# Design review of a minibinder against ribosomal protein uL24

The target is bacterial large ribosomal subunit protein uL24.

Target sequence: MSRTRIRLRKGDEVIVVAGRDVGRRGKIISVDRERGRVVVAGINRVKVHQRPTQKQPHGGIVEREAPIHISNVRFWDPTAEKASRISSKRQEDGRRVRVSRASGETLEG

Starting binder sequence: PYHPYYTPFYTEDEDGNPIILVEVNKGIDLEEIIEEIAEEFPDYEVTGVAENPDMPPIVLLMYDPEKAAQ

Predicted complex (target, then binder):
């Protein structure tokens, strides 16, 4: 039985709360819900040795964001300007929406 | 579930093209495992490798529409 539902989605801004990039923020590019991993823009960048491509005709070393565990990030609430938890709330019409606990605002992901 | 020697992560590059970042478990021979990775993801091509002493090696795969059309 899953102990935690992952409420982060592609496009959410998050802040790193553990690891090398603590204190940095970025938007989520991808989420792996089964393994609890995310790729966050500008975070956990690694050097990739690439073959030549149309954009990089000589190949070379480029940086790419690598996945990090979701426990290392928290949602960043832009209204409250702080890290926040996300709740799931059922609206009157039956739809479920995400709500930032810090500001109470609905997240339309 | 995941492969006992590596863990794939499906994502996109900056242009929205499909890619896979494959983390290779510590202690696995990278040259040997790359062949297995390429076989598991036949619609993708291995285009790069990232090695960092603080992290597991990562094999980068990019979606190849020509292979997918086979």
């Amino acid at each position: 039985m899953s102990r935690t539902r992952i409420r982060l989605r592609k496009g959410d801004e998050v802040i790193v709360v553990a690891g090398r990039d603590v204190g940095r923020r970025g938007k989520i590019i991808s989420v792996d819900r089964e393994r609890g991993r995310v790729v966050v823009a500008g975070i956990n960048r690694v050097k990739v040795h690439q073959r030549p491509t149309q954009k990089q005709p000589h190949g070379g070393i480029v940086e790419r964001e690598a996945p990090i565990h979701i426990s290392n990030v928290r949602f960043w609430d832009p209204t409250a300007e702080k890290a926040s938890r996300i709740s799931s709330k059922r609206q009157e019409d039956g739809r479920r929406v995400r709500v930032s606990r810090a500001s109470g605002e609905t997240l339309e992901g | 579930p995941y492969h006992p020697y590596y863990t794939p992560f499906y994502t996109e590059d900056e242009d929205g093209n499909p890619i896979i970042l494959v983390e290779v478990n510590k202690g696995i021979d990278l040259e040997e495992i790359i062949e297995e990775i390429a076989e598991e993801f036949p619609d993708y091509e291995v285009t790069g490798v990232a090695e960092n002493p603080d992290m597991p090696p990562i094999v980068l795969l990019m979606y190849d529409p020509e292979k997918a059309a086979q």

Every structure and every effect on binding described here comes from computation, not experiment.

## The surfaces around target V48 and V39

Step 1 changes the binder by N52H+L60E. Loop residue N52 has no stable contact, while L60, on strand 4, rests against target V48. What follows is a large predicted enhancement of binding, and this design becomes the parent, the base for further mutations. H52 meets target V46. E60 keeps target V48 and adds a hydrogen bond to target Q50 and a salt bridge to target R64. Glutamate plausibly suits this partly polar patch, though either mutation may contribute.

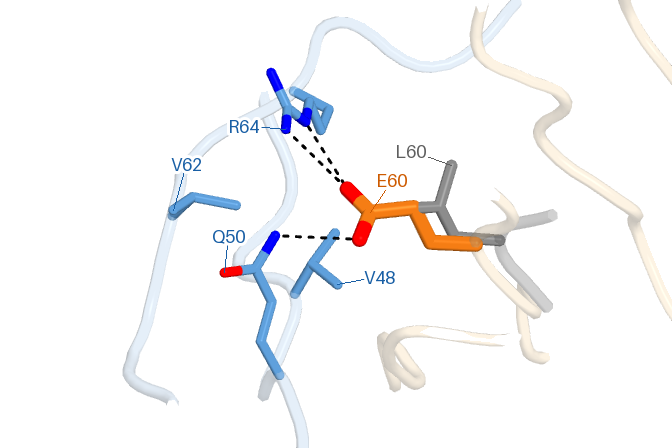
L60E beside target V48, Q50, V62 and R64, with the old side chain gray, the new one orange and target residues blue. Each close-up shows one of several predicted models, with close polar atoms joined by dashes; the text goes by what most predictions agree on, which may be fewer bonds.

Step 2 examines F9M+M55Q+M62R. F9, on strand 1, covers target S30, D32, R37, V38, V39 and P67; M55 has no regular partner, and M62 grazes target Q50, Q56 and R64. Predicted binding is enhanced, and all three mutations carry forward. M9 covers the same patch plus target V31, Q55 brushes target R20 and V46, and R62 sits near the similarly charged target R64. Flexible methionine may fit better, but its effect is not isolated.

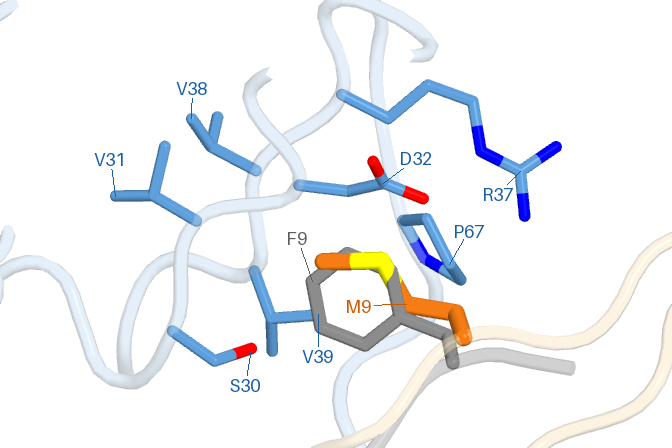
F9M among target S30, V31, D32, R37, V38, V39 and P67.

## The binder's N-terminal loop and first two strands

Step 3 applies H3Y+Y5D to loop residues that make no lasting contact. The pair is predicted to be detrimental to binding and is dropped. Neither new residue engages the target. Binder E45 loses touch with target T53, but the contacts give no clear explanation.

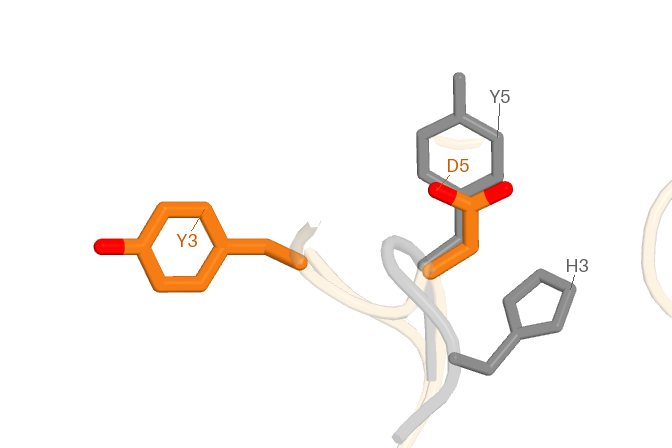
H3Y+Y5D, with the old binder laid onto the new pose and no target residue close enough to draw.

Step 4 makes Y2G+E23D. Loop residue Y2 lies against target R35, and E23, on strand 2, forms a salt bridge with target R37. In terms of predicted binding, this is a setback from the parent. D23 keeps the bridge, whereas G2 hardly reaches target R35. Losing the aromatic ring or loosening the loop with glycine may be the cost, although the mutations cannot be separated.

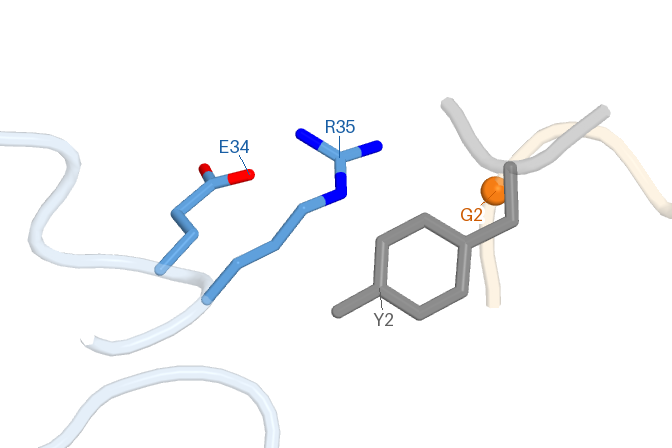
Y2G beside target E34 and R35.

Step 5 introduces Y2N+Y10H+L21N. Y2 leans on target R35, the Y10 backbone hydrogen-bonds to target S30, and L21, on strand 2, contacts target R64. This sequence is predicted to bind far more loosely and is discarded. No reliable placement on the target emerges, so new contacts cannot be read. Replacing a strand leucine with polar asparagine could weaken the sheet or its binding face.

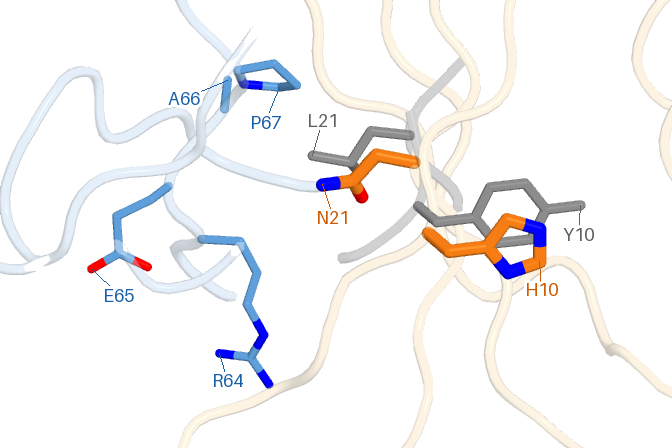
L21N and Y10H with target R64, E65, A66 and P67.

## Binder strands 3 and 4, near target H49 and R64

Step 6 changes the binder by R62A, removing the strand 4 arginine near target R64. The predicted result is enhanced binding, and this becomes the parent. A62 has no persistent contact, and packing is lost between binder E45 and target T53 and between binder V46 and target R51. The gain therefore probably comes from relieving repulsion between positive charges.

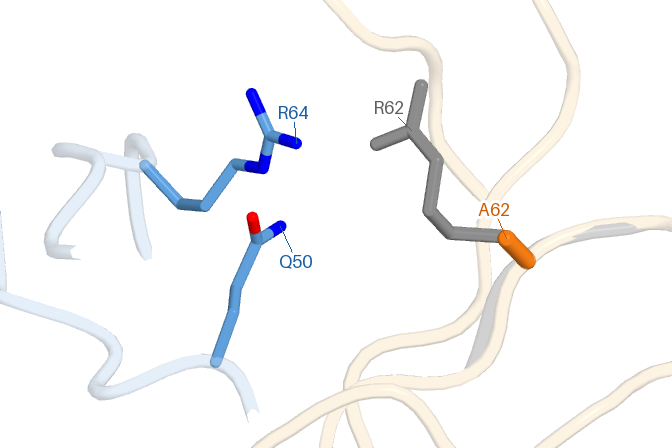
R62A near target Q50 and R64.

Step 7 examines V49K, on strand 3, where V49 pairs backbone to backbone with target H49. Modelled binding is essentially unaffected, and the parent stays. K49 preserves that hydrogen bond, although binder A50 slips off target V46. A main-chain contact plausibly leaves some freedom in the side chain.

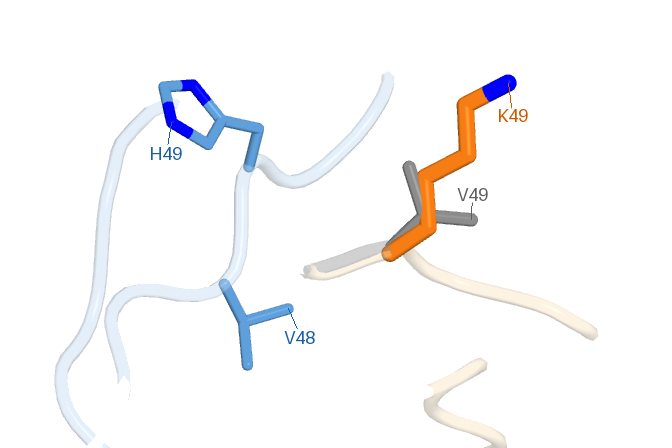
V49K beside target V48 and H49.

Step 8 applies E14V+I19V+E60D. Loop residue E14 has no stable partner, I19 on strand 2 touches target R64, and E60 engages target V48, Q50 and R64. The set is predicted to be strongly detrimental and is dropped. V14 stays unengaged, V19 still meets target R64, and D60 keeps the salt bridge but loses target Q50. Aspartate may be too short to serve both partners. New links from binder T11 to target S30 and binder D64 to target K55 do not compensate.

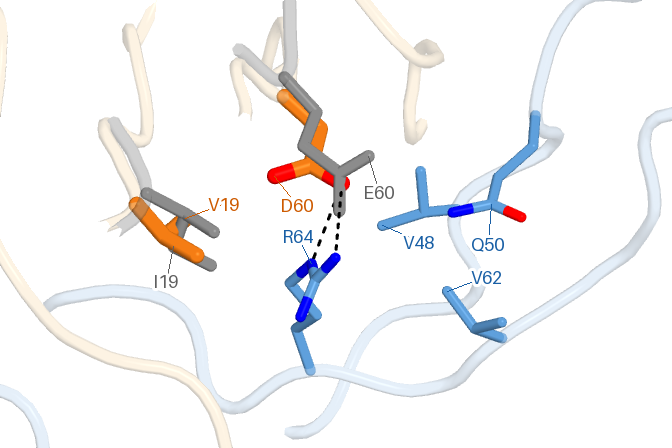
E60D and I19V with target V48, Q50, V62 and R64.

## The patches at target V39, V46 and R64

Step 9 makes M9F+H52N, restoring two starting residues. M9 spans the patch around target V39, and H52 now only skims target V46 and K47. For predicted binding, this is a move backward from the parent. F9 reaches the same residues as methionine, and N52 still skims target V46, so the contacts do not explain the loss.

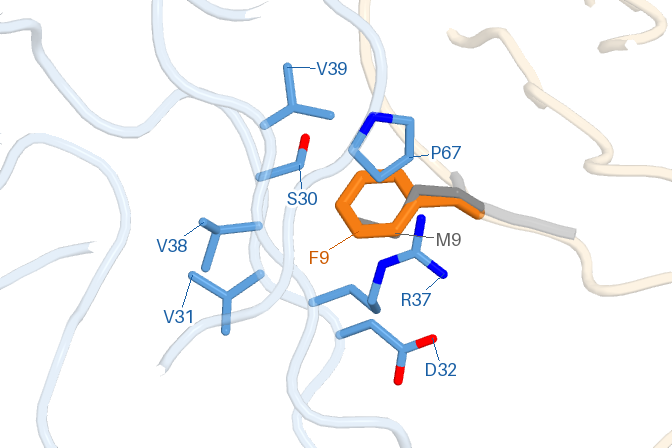
M9F among target S30, V31, D32, R37, V38, V39 and P67.

Step 10 introduces P8W+E12D+E60W. On strand 1, P8 grazes target D32, R35 and R37, and E12 pairs with target K10; E60 holds target V48, Q50 and R64. The sequence is computed to bind much more loosely and is set aside. W8 brushes target D32, and D12 keeps its salt bridge. W60 lies against target V48 and R64 without either polar bond, while binder I19 and L21 lose target R64. A bulky, uncharged ring probably suits this patch poorly, though the other mutations may contribute.

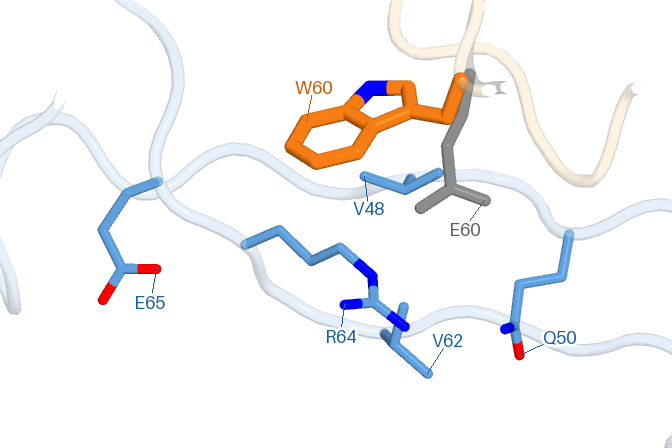
E60W with target V48, Q50, V62, R64 and E65.

Step 11 changes the binder by Y10A+E23V+H52R. The Y10 backbone bonds to target S30, E23 bridges to target R37, and H52 lightly touches target V46 and K47. No net effect on binding is predicted, and the parent stays. A10 keeps the backbone bond, V23 gives up the bridge, and R52 rests on target V46 near the positive target R20. The bridge seems dispensable, unless new packing, such as binder I58 against target V46, masks its loss.

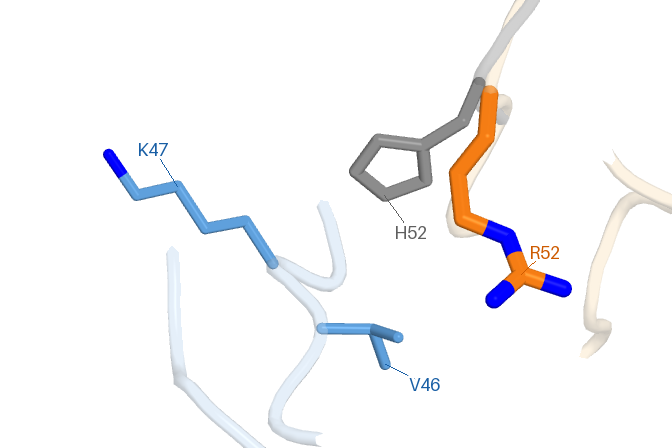
H52R beside target V46 and K47.

Step 12 examines M9F+I28V. M9 occupies the target V39 patch, while loop residue I28 has no consistent contact. Predicted binding is greatly diminished, and neither mutation is kept. F9 meets the same target residues and V28 none, but binder L21 loses target R64. Both returns to phenylalanine accompany a loss, suggesting that the rigid ring fits less well, though neither tests it alone.

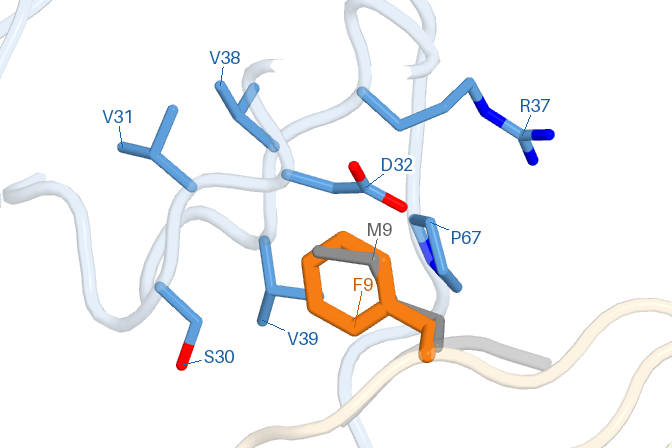
M9F against target S30, V31, D32, R37, V38, V39 and P67.

Step 13 applies L21S+V46A+I58K across binder strands 2, 3 and 4. L21 contacts target R64, binder V46 makes a backbone hydrogen bond to target R51, and I58 grazes target V46 and A66. The combination is predicted to be severely detrimental and is dropped. The modelled complex is too uncertain to show contacts. Removing three sizeable hydrophobic side chains may undermine the sheet itself.

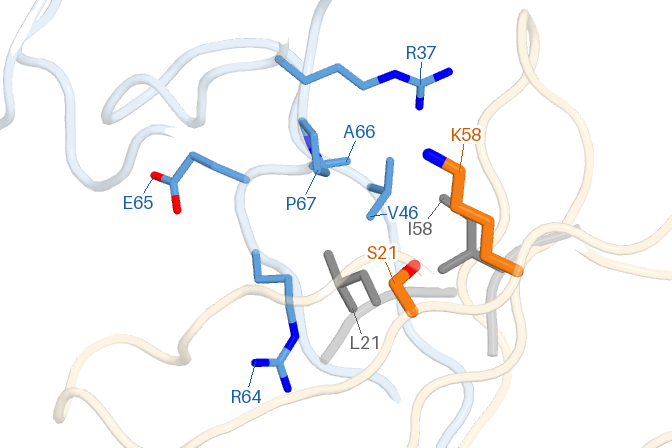
I58K and L21S with target R37, V46, R64, E65, A66 and P67.

## Binder strands 1 and 3 and the loops

Step 14 makes D29N at a loop position without a regular target contact. In terms of predicted binding, it is neither a gain nor a loss, and is not adopted. N29 is equally unengaged, so this charge probably matters little to the interface.

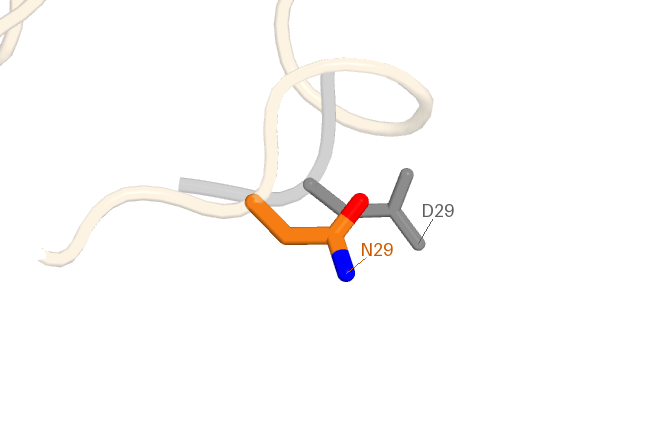
D29N, with no target residue close enough to draw.

Step 15 introduces T47V on strand 3, where T47 shares a main-chain hydrogen bond with target R51. The sequence is expected to bind about as tightly as the parent, which stays. V47 retains the bond, and binder Y2 and T11 pick up target E34 and S30, respectively. Valine, branched like threonine, likely supports the strand equally well.

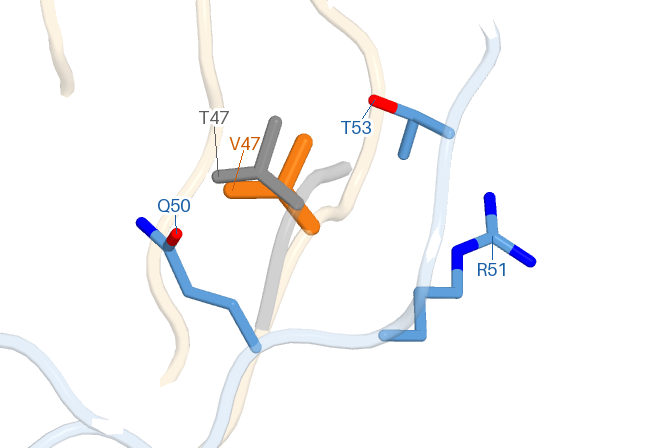
T47V beside target Q50, R51 and T53.

Step 16 changes the binder by M9L alone. M9 touches target S30, V31, D32, R37, V38, V39 and P67. A large predicted impairment follows, and methionine stays. L9 retains only target D32, V39 and P67, and binder I19 and L21 lose target R64, despite gains elsewhere at target N44 and A66. Hydrophobicity alone appears insufficient: shorter, branched leucine probably cannot spread across this surface.

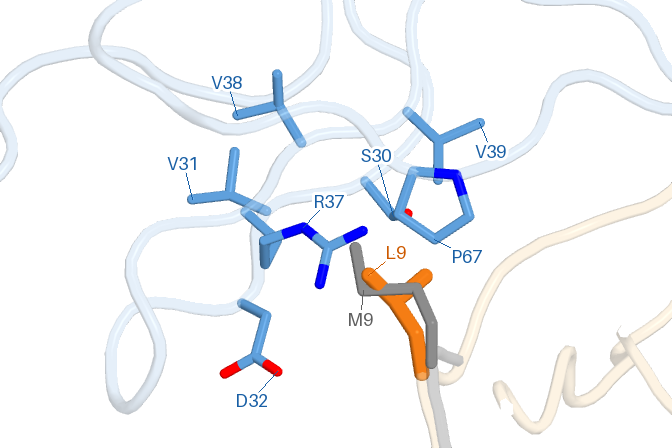
M9L among target S30, V31, D32, R37, V38, V39 and P67.

Step 17 examines T11M+P53D+A68E. T11, on strand 1, sits against target V39; loop residue P53 and helix residue A68 have no lasting contacts. Computed binding is sharply diminished, and the set is discarded. M11 only brushes target V39 and E65, while D53 and E68 stay unengaged. Binder E12 loses its salt bridge to target K10 as binder D54 gains one to target R20. The longer side chain may disturb strand 1, though losing proline could also matter.

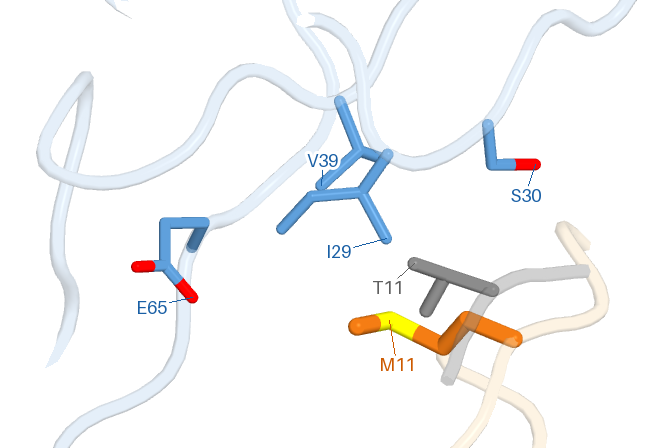
T11M with target I29, S30, V39 and E65.

Step 18 applies E45S to strand 3, where E45 forms a salt bridge with target R51. It is predicted to be neutral for binding and is not retained. S45 has no stable contact, suggesting that the bridge adds little, perhaps because water competes for both charges.

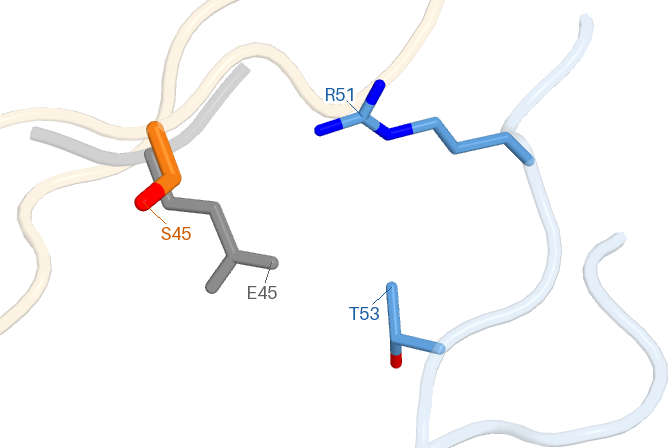
E45S near target R51 and T53.

## The whole interface

The best design comes from step 6 and carries F9M+N52H+M55Q+L60E+M62A relative to the start. It is predicted to bind far better than the starting binder, with a confidently modelled interface.

Final binder sequence: PYHPYYTPMYTEDEDGNPIILVEVNKGIDLEEIIEEIAEEFPDYEVTGVAEHPDQPPIVELAYDPEKAAQ

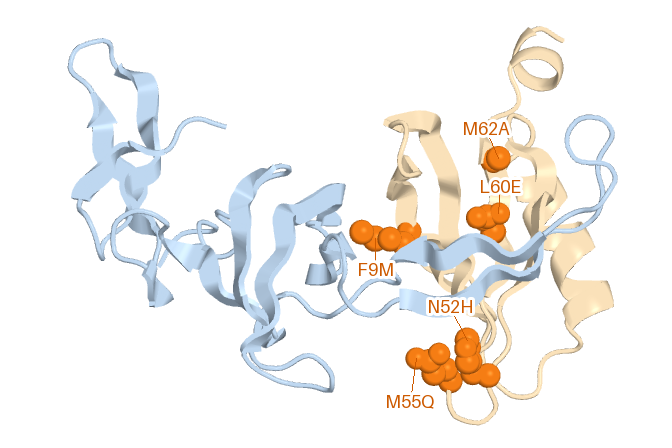
The final complex, with the target pale blue, the binder pale orange and side chains that differ from the start as orange spheres.

The predictions favor two main side-chain contacts. Binder position 9 prefers long, flexible methionine across the target V39 patch. Position 60 appears to prefer glutamate, which reaches target V48, Q50 and R64 together, although it is never mutated alone. Around these, the favored design keeps binder I19 and L21 against target R64, T11 against target V39, and E12 paired with target K10.

Binder positions 47 and 49 hold target R51 and H49 through the backbone and tolerate the substitutions tried. The salt bridge from binder E45, and less certainly that from E23, looks optional.

The predictions argue against leucine at binder position 9 and against arginine at 62, where small, neutral alanine does better beside target R64. On the weaker evidence of combined mutations, they also disfavor phenylalanine at 9, aspartate or tryptophan at 60, and small polar residues at 21.